# Shaping a nanobody interface against a bacterial DUF5615 protein

The nanobody covered a largely hydrophobic surface on its target, a bacterial DUF5615 domain-containing protein. Nonpolar side chains from strands lay beside a helical stretch, and the site also included a glutamate and several basic residues.

Target sequence: MKLLFDHNLSHRLLHALQSEYPDSQHVRNIGLAEASDEAIWRHAIQQGFTIITKDADFHQRSFLFGHPPKVVWIRCGNCSTAAIE

Starting nanobody: QVQLVESGGGLVQPGGSLRLSCVASGFTSDDYFMNWFRQAPGKEREFVAGVISPGDLKYYADSVKGRFTVSRDDAKNTVYLQMNSLKPEDTGVYYCKRVDIDSGEALWGQGTQVTVSS

A model of the two together, with the target as the first chain:
């Protein structure tokens, strides 16, 4: 399984997950950091990525169009940290 | 004082079953990868199975697919590895590893020994 991290997530994740997910990428590392959500979505389909994202647009696309690509939506990650405090 | 503690290892005969637990404490984020690794003597540590929070997306190494199942119990802050149809080649120290999705920081547990032998 290959993961594609959007620009709102740390590219440090690639190093931390290299053994588990060796073919994973961050949008900044493959020249998609300024690409539209549609372009990123199509790339994920073409290359067989699962999208890991904080962006609600990818979650909404997953709801409307189904998979592929699979989407893991990190819903309001700061809500889990800041709101608990 | 974050920590991961593995338990449930032991000696089992080939064809047997074990369930490993990884209990997480002290973490402030619910967004993580939780991954099981194993290391046999003289070999590199290898990925076994993992699960992502949020959601329940799971991933298995080919060598354990269909025999091992990873699962989460969020109420207990615990991730399980159910190991069925164990083989001598499954022998090793099993570690859990947590990667925080927001920071990208990784933490390893201490490991639990699994020995599959007749």
């Amino acid at each position: 399984m290959k993961l594609l991290f959007d620009h709102n997530l740390s590219h440090r994740l690639l190093h931390a997950l290299q053994s588990e997910y060796p073919d994973s990428q961050h949008v900044r590392n493959i020249g998609l950091a300024e690409a539209s959500d549609e372009a990123i979505w199509r790339h994920a389909i073409q290359q067989g990525f699962t999208i890991i994202t904080k962006d609600a647009d990818f979650h909404q696309r997953s709801f409307l169009f189904g998979h592929p690509p699979k989407v893991v939506w990190i819903r309001c990650g700061n809500c889990s940290t800041a709101a608990i405090e | 004082q974050v920590q991961l503690v593995e338990s449930g290892g032991g000696l089992v005969q080939p064809g047997g079953s074990l369930r490993l637990s990884c209990v997480a404490s002290g973490f402030t984020s619910d967004d993580y990868f939780m991954n099981w690794f194993r290391q046999a003597p003289g070999k590199e540590r290898e990925f076994v199975a993992g699960v992502i929070s949020p959601g329940d997306l799971k991933y298995y190494a080919d060598s354990v697919k269909g025999r091992f199942t990873v699962s989460r119990d969020d109420a207990k802050n615990t991730v399980y590895l159910q190991m069925n149809s164990l083989k001598p080649e499954d022998t090793g120290v099993y570690y859990c590893k947590r990667v925080d999705i927001d920071s990208g920081e990784a933490l390893w547990g201490q490991g639990t020994q699994v020995t599959v032998s007749s």

No binding was measured, and every structure and effect described here was predicted. Numbering runs sequentially along each chain and follows no antibody scheme.

At the start, binder F33 in CDR1 lay against target L3, F5, L17 and Y21, while binder N35, F37, F47 and K97 surrounded target E20. CDR2 covered target M1, Y21, V72 and I74, and CDR3 reached from the helix to target K54. Each trial edited the working design, meaning the best one so far.

## CDR1 and the hydrophobic patch

Trial 1 combined D31M, F33L, Y59I and D102L, and there was reason to expect much weaker binding. The variant could not be placed reliably, so its contacts were unknown. The edits removed the aromatic ring at binder position 33, the tyrosine that hydrogen-bonded to the backbone of target M1, the charge paired with target K54, and an aspartate touching target I74. Any of these could have mattered.

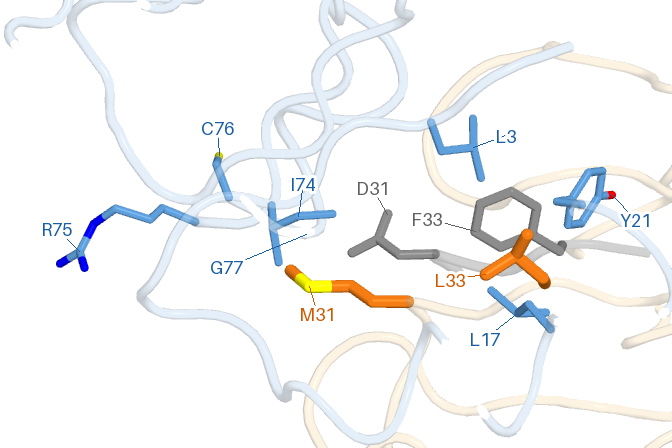
F33L and D31M near target L3, L17, Y21 and I74, with old side chains gray, new ones orange and target residues blue. In every panel, a dashed line is a polar contact in that particular model; the text counts only contacts that most of the models share.

With D30T, in trial 2, predicted binding held steady. Neither aspartate nor threonine made a lasting contact from this CDR1 position, which probably explains why losing the charge mattered so little. The edit was not kept.

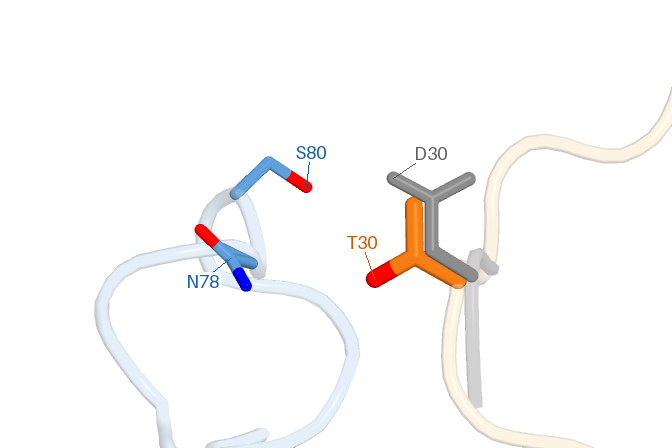
D30T with target N78 and S80.

## CDR3 beside the helix

Trial 3 made G104D, which our model suggested would severely hinder recognition of the target. Binder G104 had only grazed target R12, L13 and A16, and no dependable pose emerged for the aspartate variant. The nearby arginine might seem a natural partner, but a carboxylate is costly to strip of water and may have fitted poorly beside leucine and alanine.

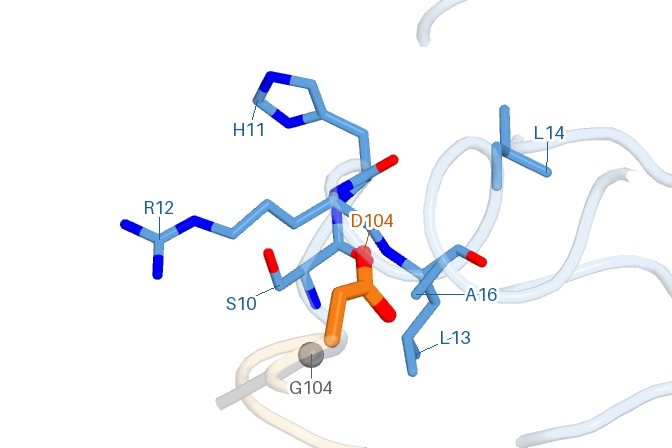
G104D overlaid on the working design's pose, near target R12, L13 and A16.

In trial 4, G104W gave a predicted interface that was likely worse than the working design's. Tryptophan rested against target S10, R12 and L13, but binder L57 in CDR2 lost its contact with target V72. The large ring may have won local packing at the expense of the fit elsewhere. Glycine stayed.

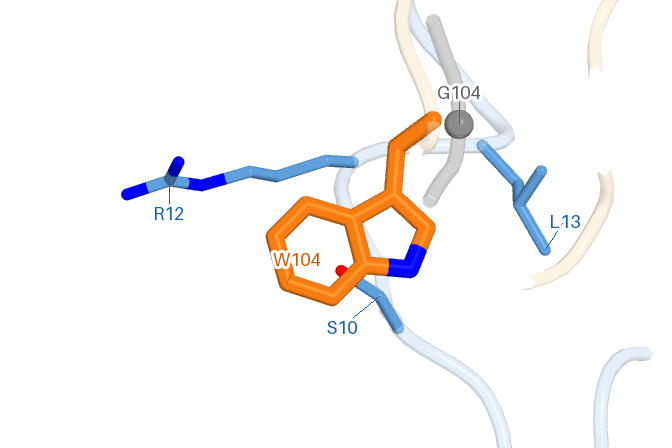
G104W with target S10, R12 and L13.

## CDR2 on the strands and CDR1 at the glutamate

Trial 5 brought together I52L, P54Y, Y59W and D102E, which were predicted to make the nanobody bind far worse. Binder L52 still touched target V72, and binder E102 kept the salt bridge to target K54. Where proline had covered target V72 and I74, binder Y54 met target W73, I74 and A83 and hydrogen-bonded to the backbone of target R75.

Binder W59 stayed against target M1 and Y21 but lacked the tyrosine's hydrogen bond. Binder D31 also lost target I74, and binder L57 lost target M1. Larger rings in CDR2 may have displaced their neighbours, although no single edit could be blamed.

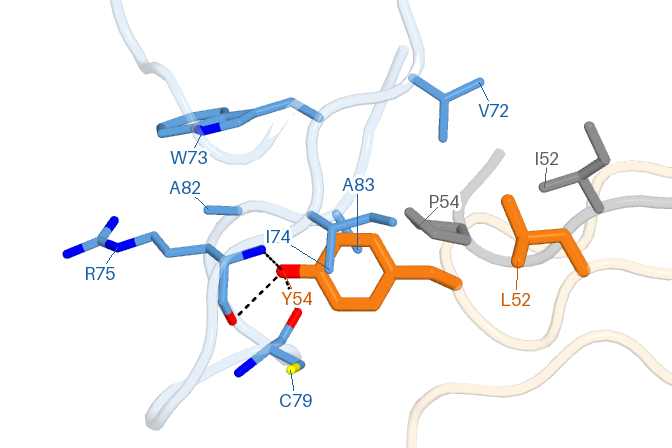
P54Y and I52L with target V72, W73, I74, R75 and A83.

Trial 6 tested N35F, and the calculations gave reason to expect much weaker binding. Binder N35 had both touched and hydrogen-bonded to target E20, whereas the variant had no trustworthy placement. Phenylalanine cannot donate that bond, and it would probably crowd a charged group already flanked by two framework phenylalanines.

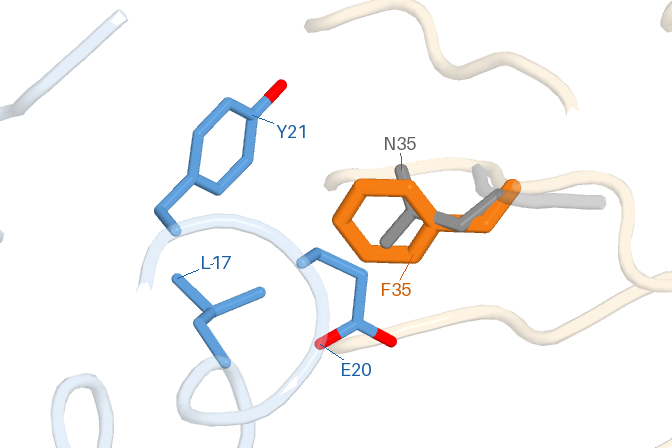
N35F with target L17, E20 and Y21.

With T28R, P54R, Y59D and I101S, in trial 7, modelled binding weakened. Binder position 28 remained out of steady contact, D59 preserved the tyrosine's contacts, and S101 still touched target I74. Binder R54 exchanged proline's nonpolar contacts for a hydrogen bond to the backbone of target W73 and a place against target R75, where like charges may have repelled.

Elsewhere, binder F33 traded target F5 for L13, and binder F37 lost target S19. Binder N35 gained a hydrogen bond to target Y21, and binder L57 reached target K70. So many shifts left the cause uncertain, and the starting nanobody remained the working design.

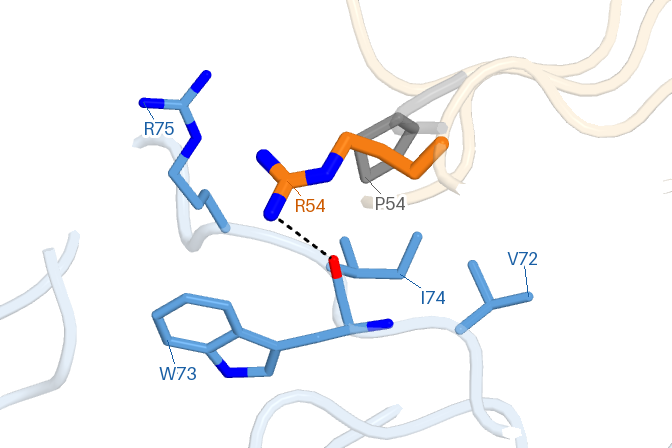
P54R with target V72, W73, I74 and R75.

## The helix edge and the target's N-terminus

Trial 8 made G104A, which our model suggested would enhance recognition. Alanine settled against target R12 and L13, which glycine had merely brushed. Taken with the aspartate and tryptophan results, this implied room for a small nonpolar group, with little tolerance for bulk or negative charge. G104A entered the working design.

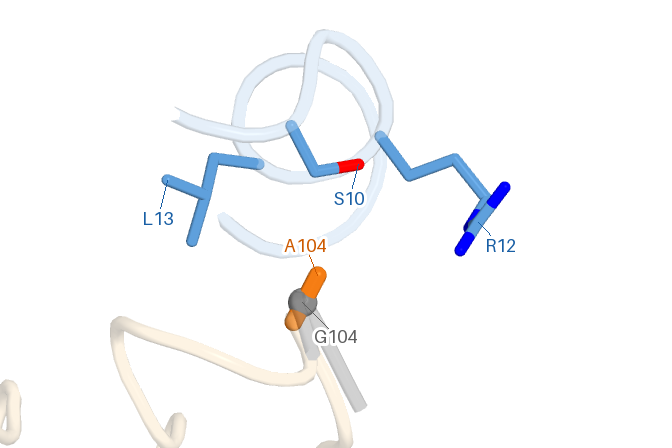
G104A with target S10, R12 and L13.

In trial 9, Y59D alone gave a computed interface that was likely better than the working design's, and it was kept. Aspartate remained against target M1 and Y21, and binder I52 picked up a contact with target V72, also seen at the start. The hydrogen bond to the backbone of target M1 was absent here but appeared in later models. These contacts did not clearly explain the gain. The same edit had been part of trial 7, a reminder that a losing combination can contain a useful change.

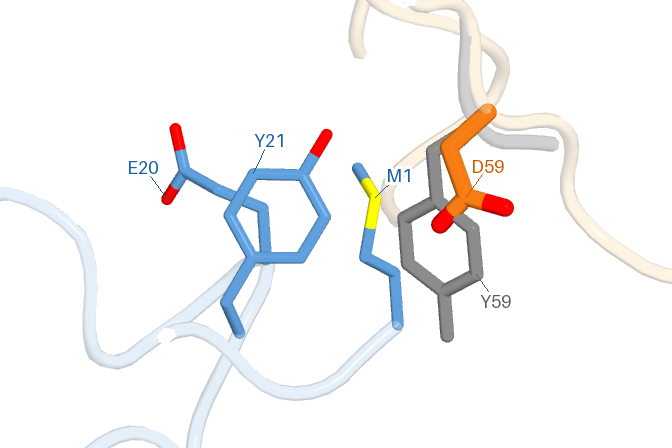
Y59D with target M1, E20 and Y21.

## The hydrophobic patch and its rim

Trial 10 combined F33G, I52M, L57D and D102L, which were expected to make the nanobody bind far worse. No reliable complex was obtained. Glycine removed the ring that had covered target L3, F5, L17 and Y21, and aspartate put a charge where leucine had met target M1 and V72. Methionine altered another partner of target V72, while binder L102 could not form a salt bridge with target K54. Lost hydrophobic packing was a plausible cause, and the set was discarded.

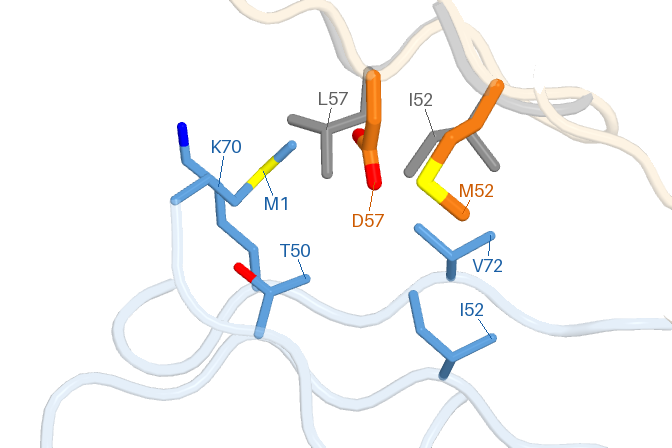
L57D and I52M overlaid on the working design's pose, near target M1, K70 and V72.

Trial 11 introduced D31N, D56G, K58T and D100E, and there was reason to expect stronger binding. Binder N31 kept the contact with target I74 and added a hydrogen bond to the backbone of target R75. Binder position 56 still had no steady contact, T58 newly skimmed target M1, and binder E100 grazed target L13 as aspartate had. An amide can donate a hydrogen bond where a carboxylate cannot, making D31N a tempting explanation, but it was never tested alone. All four edits were carried forward.

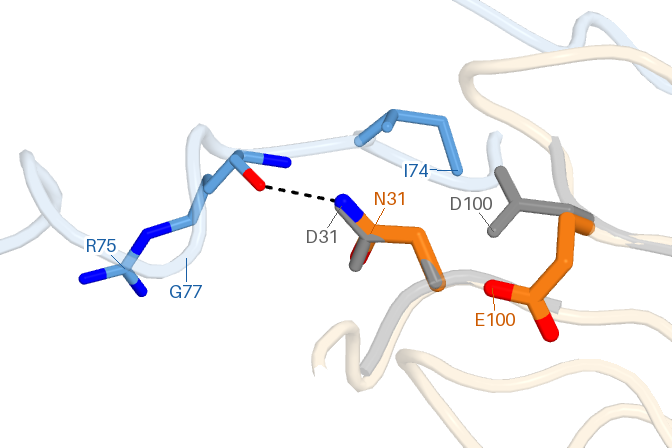
D31N and D100E with target I74, R75 and G77.

## Charged partners and the helical face

With D102E, in trial 12, computed binding stayed about level. The longer CDR3 side chain retained the salt bridge to target K54 and hydrogen-bonded to the backbone of target G77, while binder I101 gained target L9. The extra contacts brought no clear benefit, perhaps because glutamate has more flexibility to lose. Aspartate stayed.

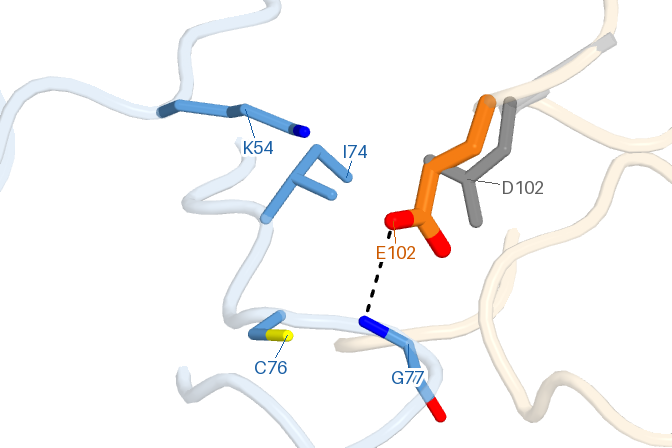
D102E with target K54, I74, C76 and G77.

Trial 13 made F33Y, P54W, D59N and K97L, which our model suggested would greatly hinder recognition. The variant's pose was too uncertain to read. Binder K97 had formed a salt bridge with target E20 and a hydrogen bond to the backbone of target A16, and a leucine side chain could supply neither. The other edits added a hydroxyl at the hydrophobic patch, added bulk near target V72 and I74, and removed a charge beside target M1. Their effects could not be separated, and none was kept.

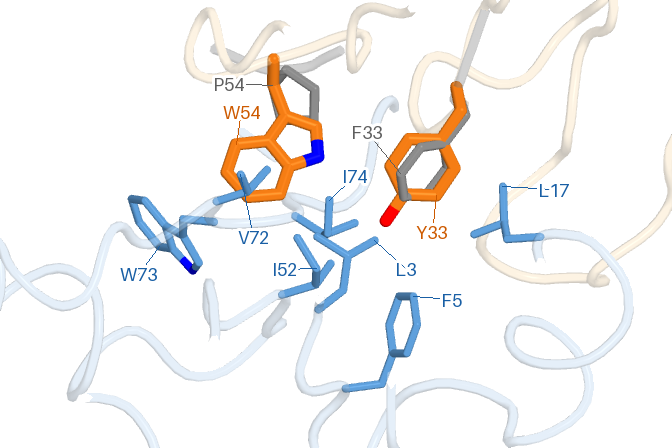
F33Y and P54W overlaid on the working design's pose, near target L3, F5, L17, V72 and I74.

In trial 14, A106V gave a predicted interface that was likely on a par with the working design's. Valine reached target A16 from a CDR3 position where alanine had no regular partner. This added contact apparently counted for little, and the edit was left out.

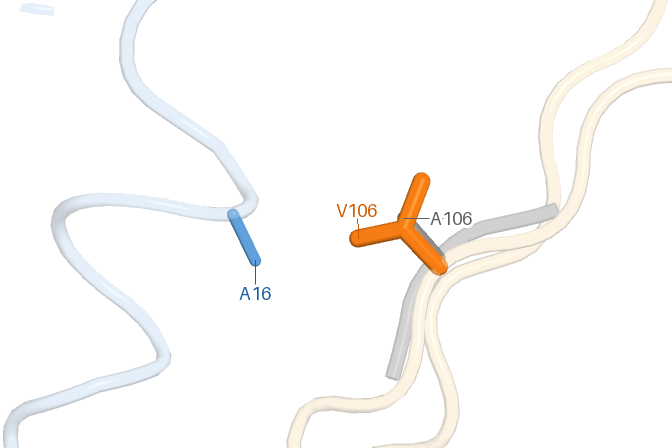
A106V with target A16.

Trial 15 tested N35M, which was predicted to make the nanobody bind far worse. Methionine lay against target L17 and E20 but gave up the hydrogen bond to the glutamate, and binder F37 lost target S19. As with phenylalanine, the likely lesson was that a larger nonpolar side chain could not replace a compact polar partner for this charge. Asparagine stayed.

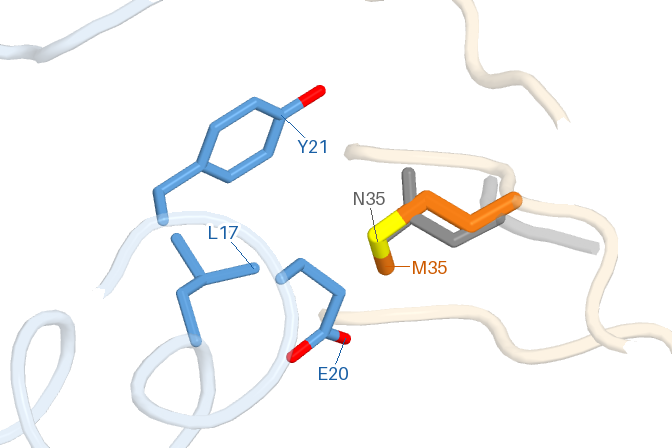
N35M with target L17, E20 and Y21.

Trial 16 made D102V, and there was reason to expect neither stronger nor weaker binding. Valine lost the salt bridge and only brushed target K54, while binder I101 gained target L9. Since aspartate, glutamate and valine fared alike, the bridge either contributed little or was offset by the new packing. The edit was not adopted.

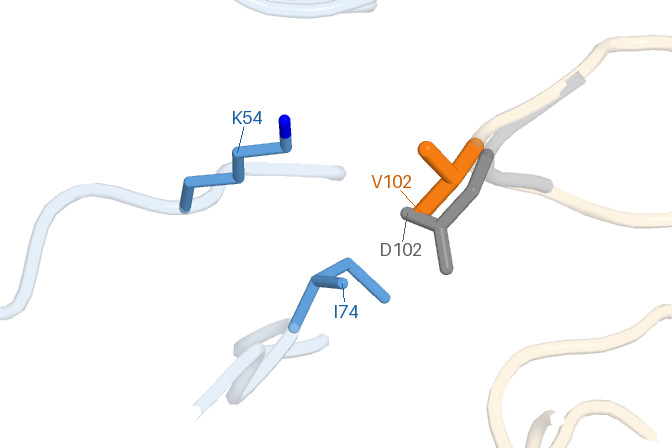
D102V with target K54 and I74.

## The whole interface

The best design was the one from trial 11, carrying D31N, D56G, K58T, Y59D, D100E and G104A. Its modelled interface was confident, and its predicted binding was far better than the starting nanobody's.

Final nanobody: QVQLVESGGGLVQPGGSLRLSCVASGFTSDNYFMNWFRQAPGKEREFVAGVISPGGLTDYADSVKGRFTVSRDDAKNTVYLQMNSLKPEDTGVYYCKRVEIDSAEALWGQGTQVTVSS

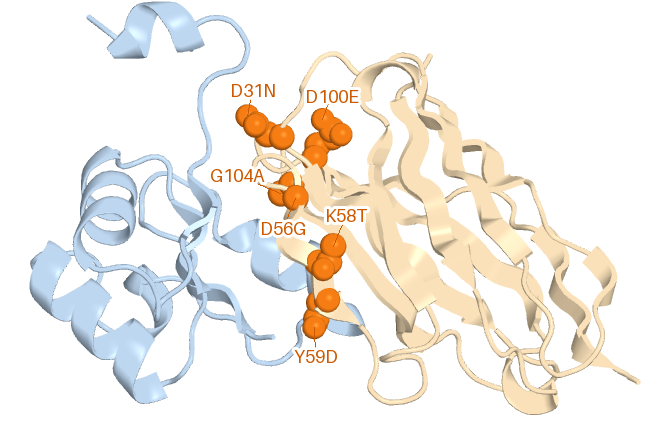
The final complex, with the target pale blue, the binder pale orange and side chains that differ from the start as orange spheres.

The predictions favored polar partners for target E20: a compact hydrogen-bond donor at binder position 35 and probably lysine at 97, flanked by framework F37 and F47. They also favored keeping binder F33 on the hydrophobic patch and I52, P54 and L57 in CDR2, although those positions were only edited in combinations.

Around that core, the favored binder had alanine at 104, aspartate at 59, and asparagine at 31 together with G56, T58 and E100. Binder positions 30, 102 and 106 tolerated the single edits tried. The predictions argued against large nonpolar residues at 35, bulk or negative charge at 104 and, less certainly, large side chains at 54, even when they added contacts.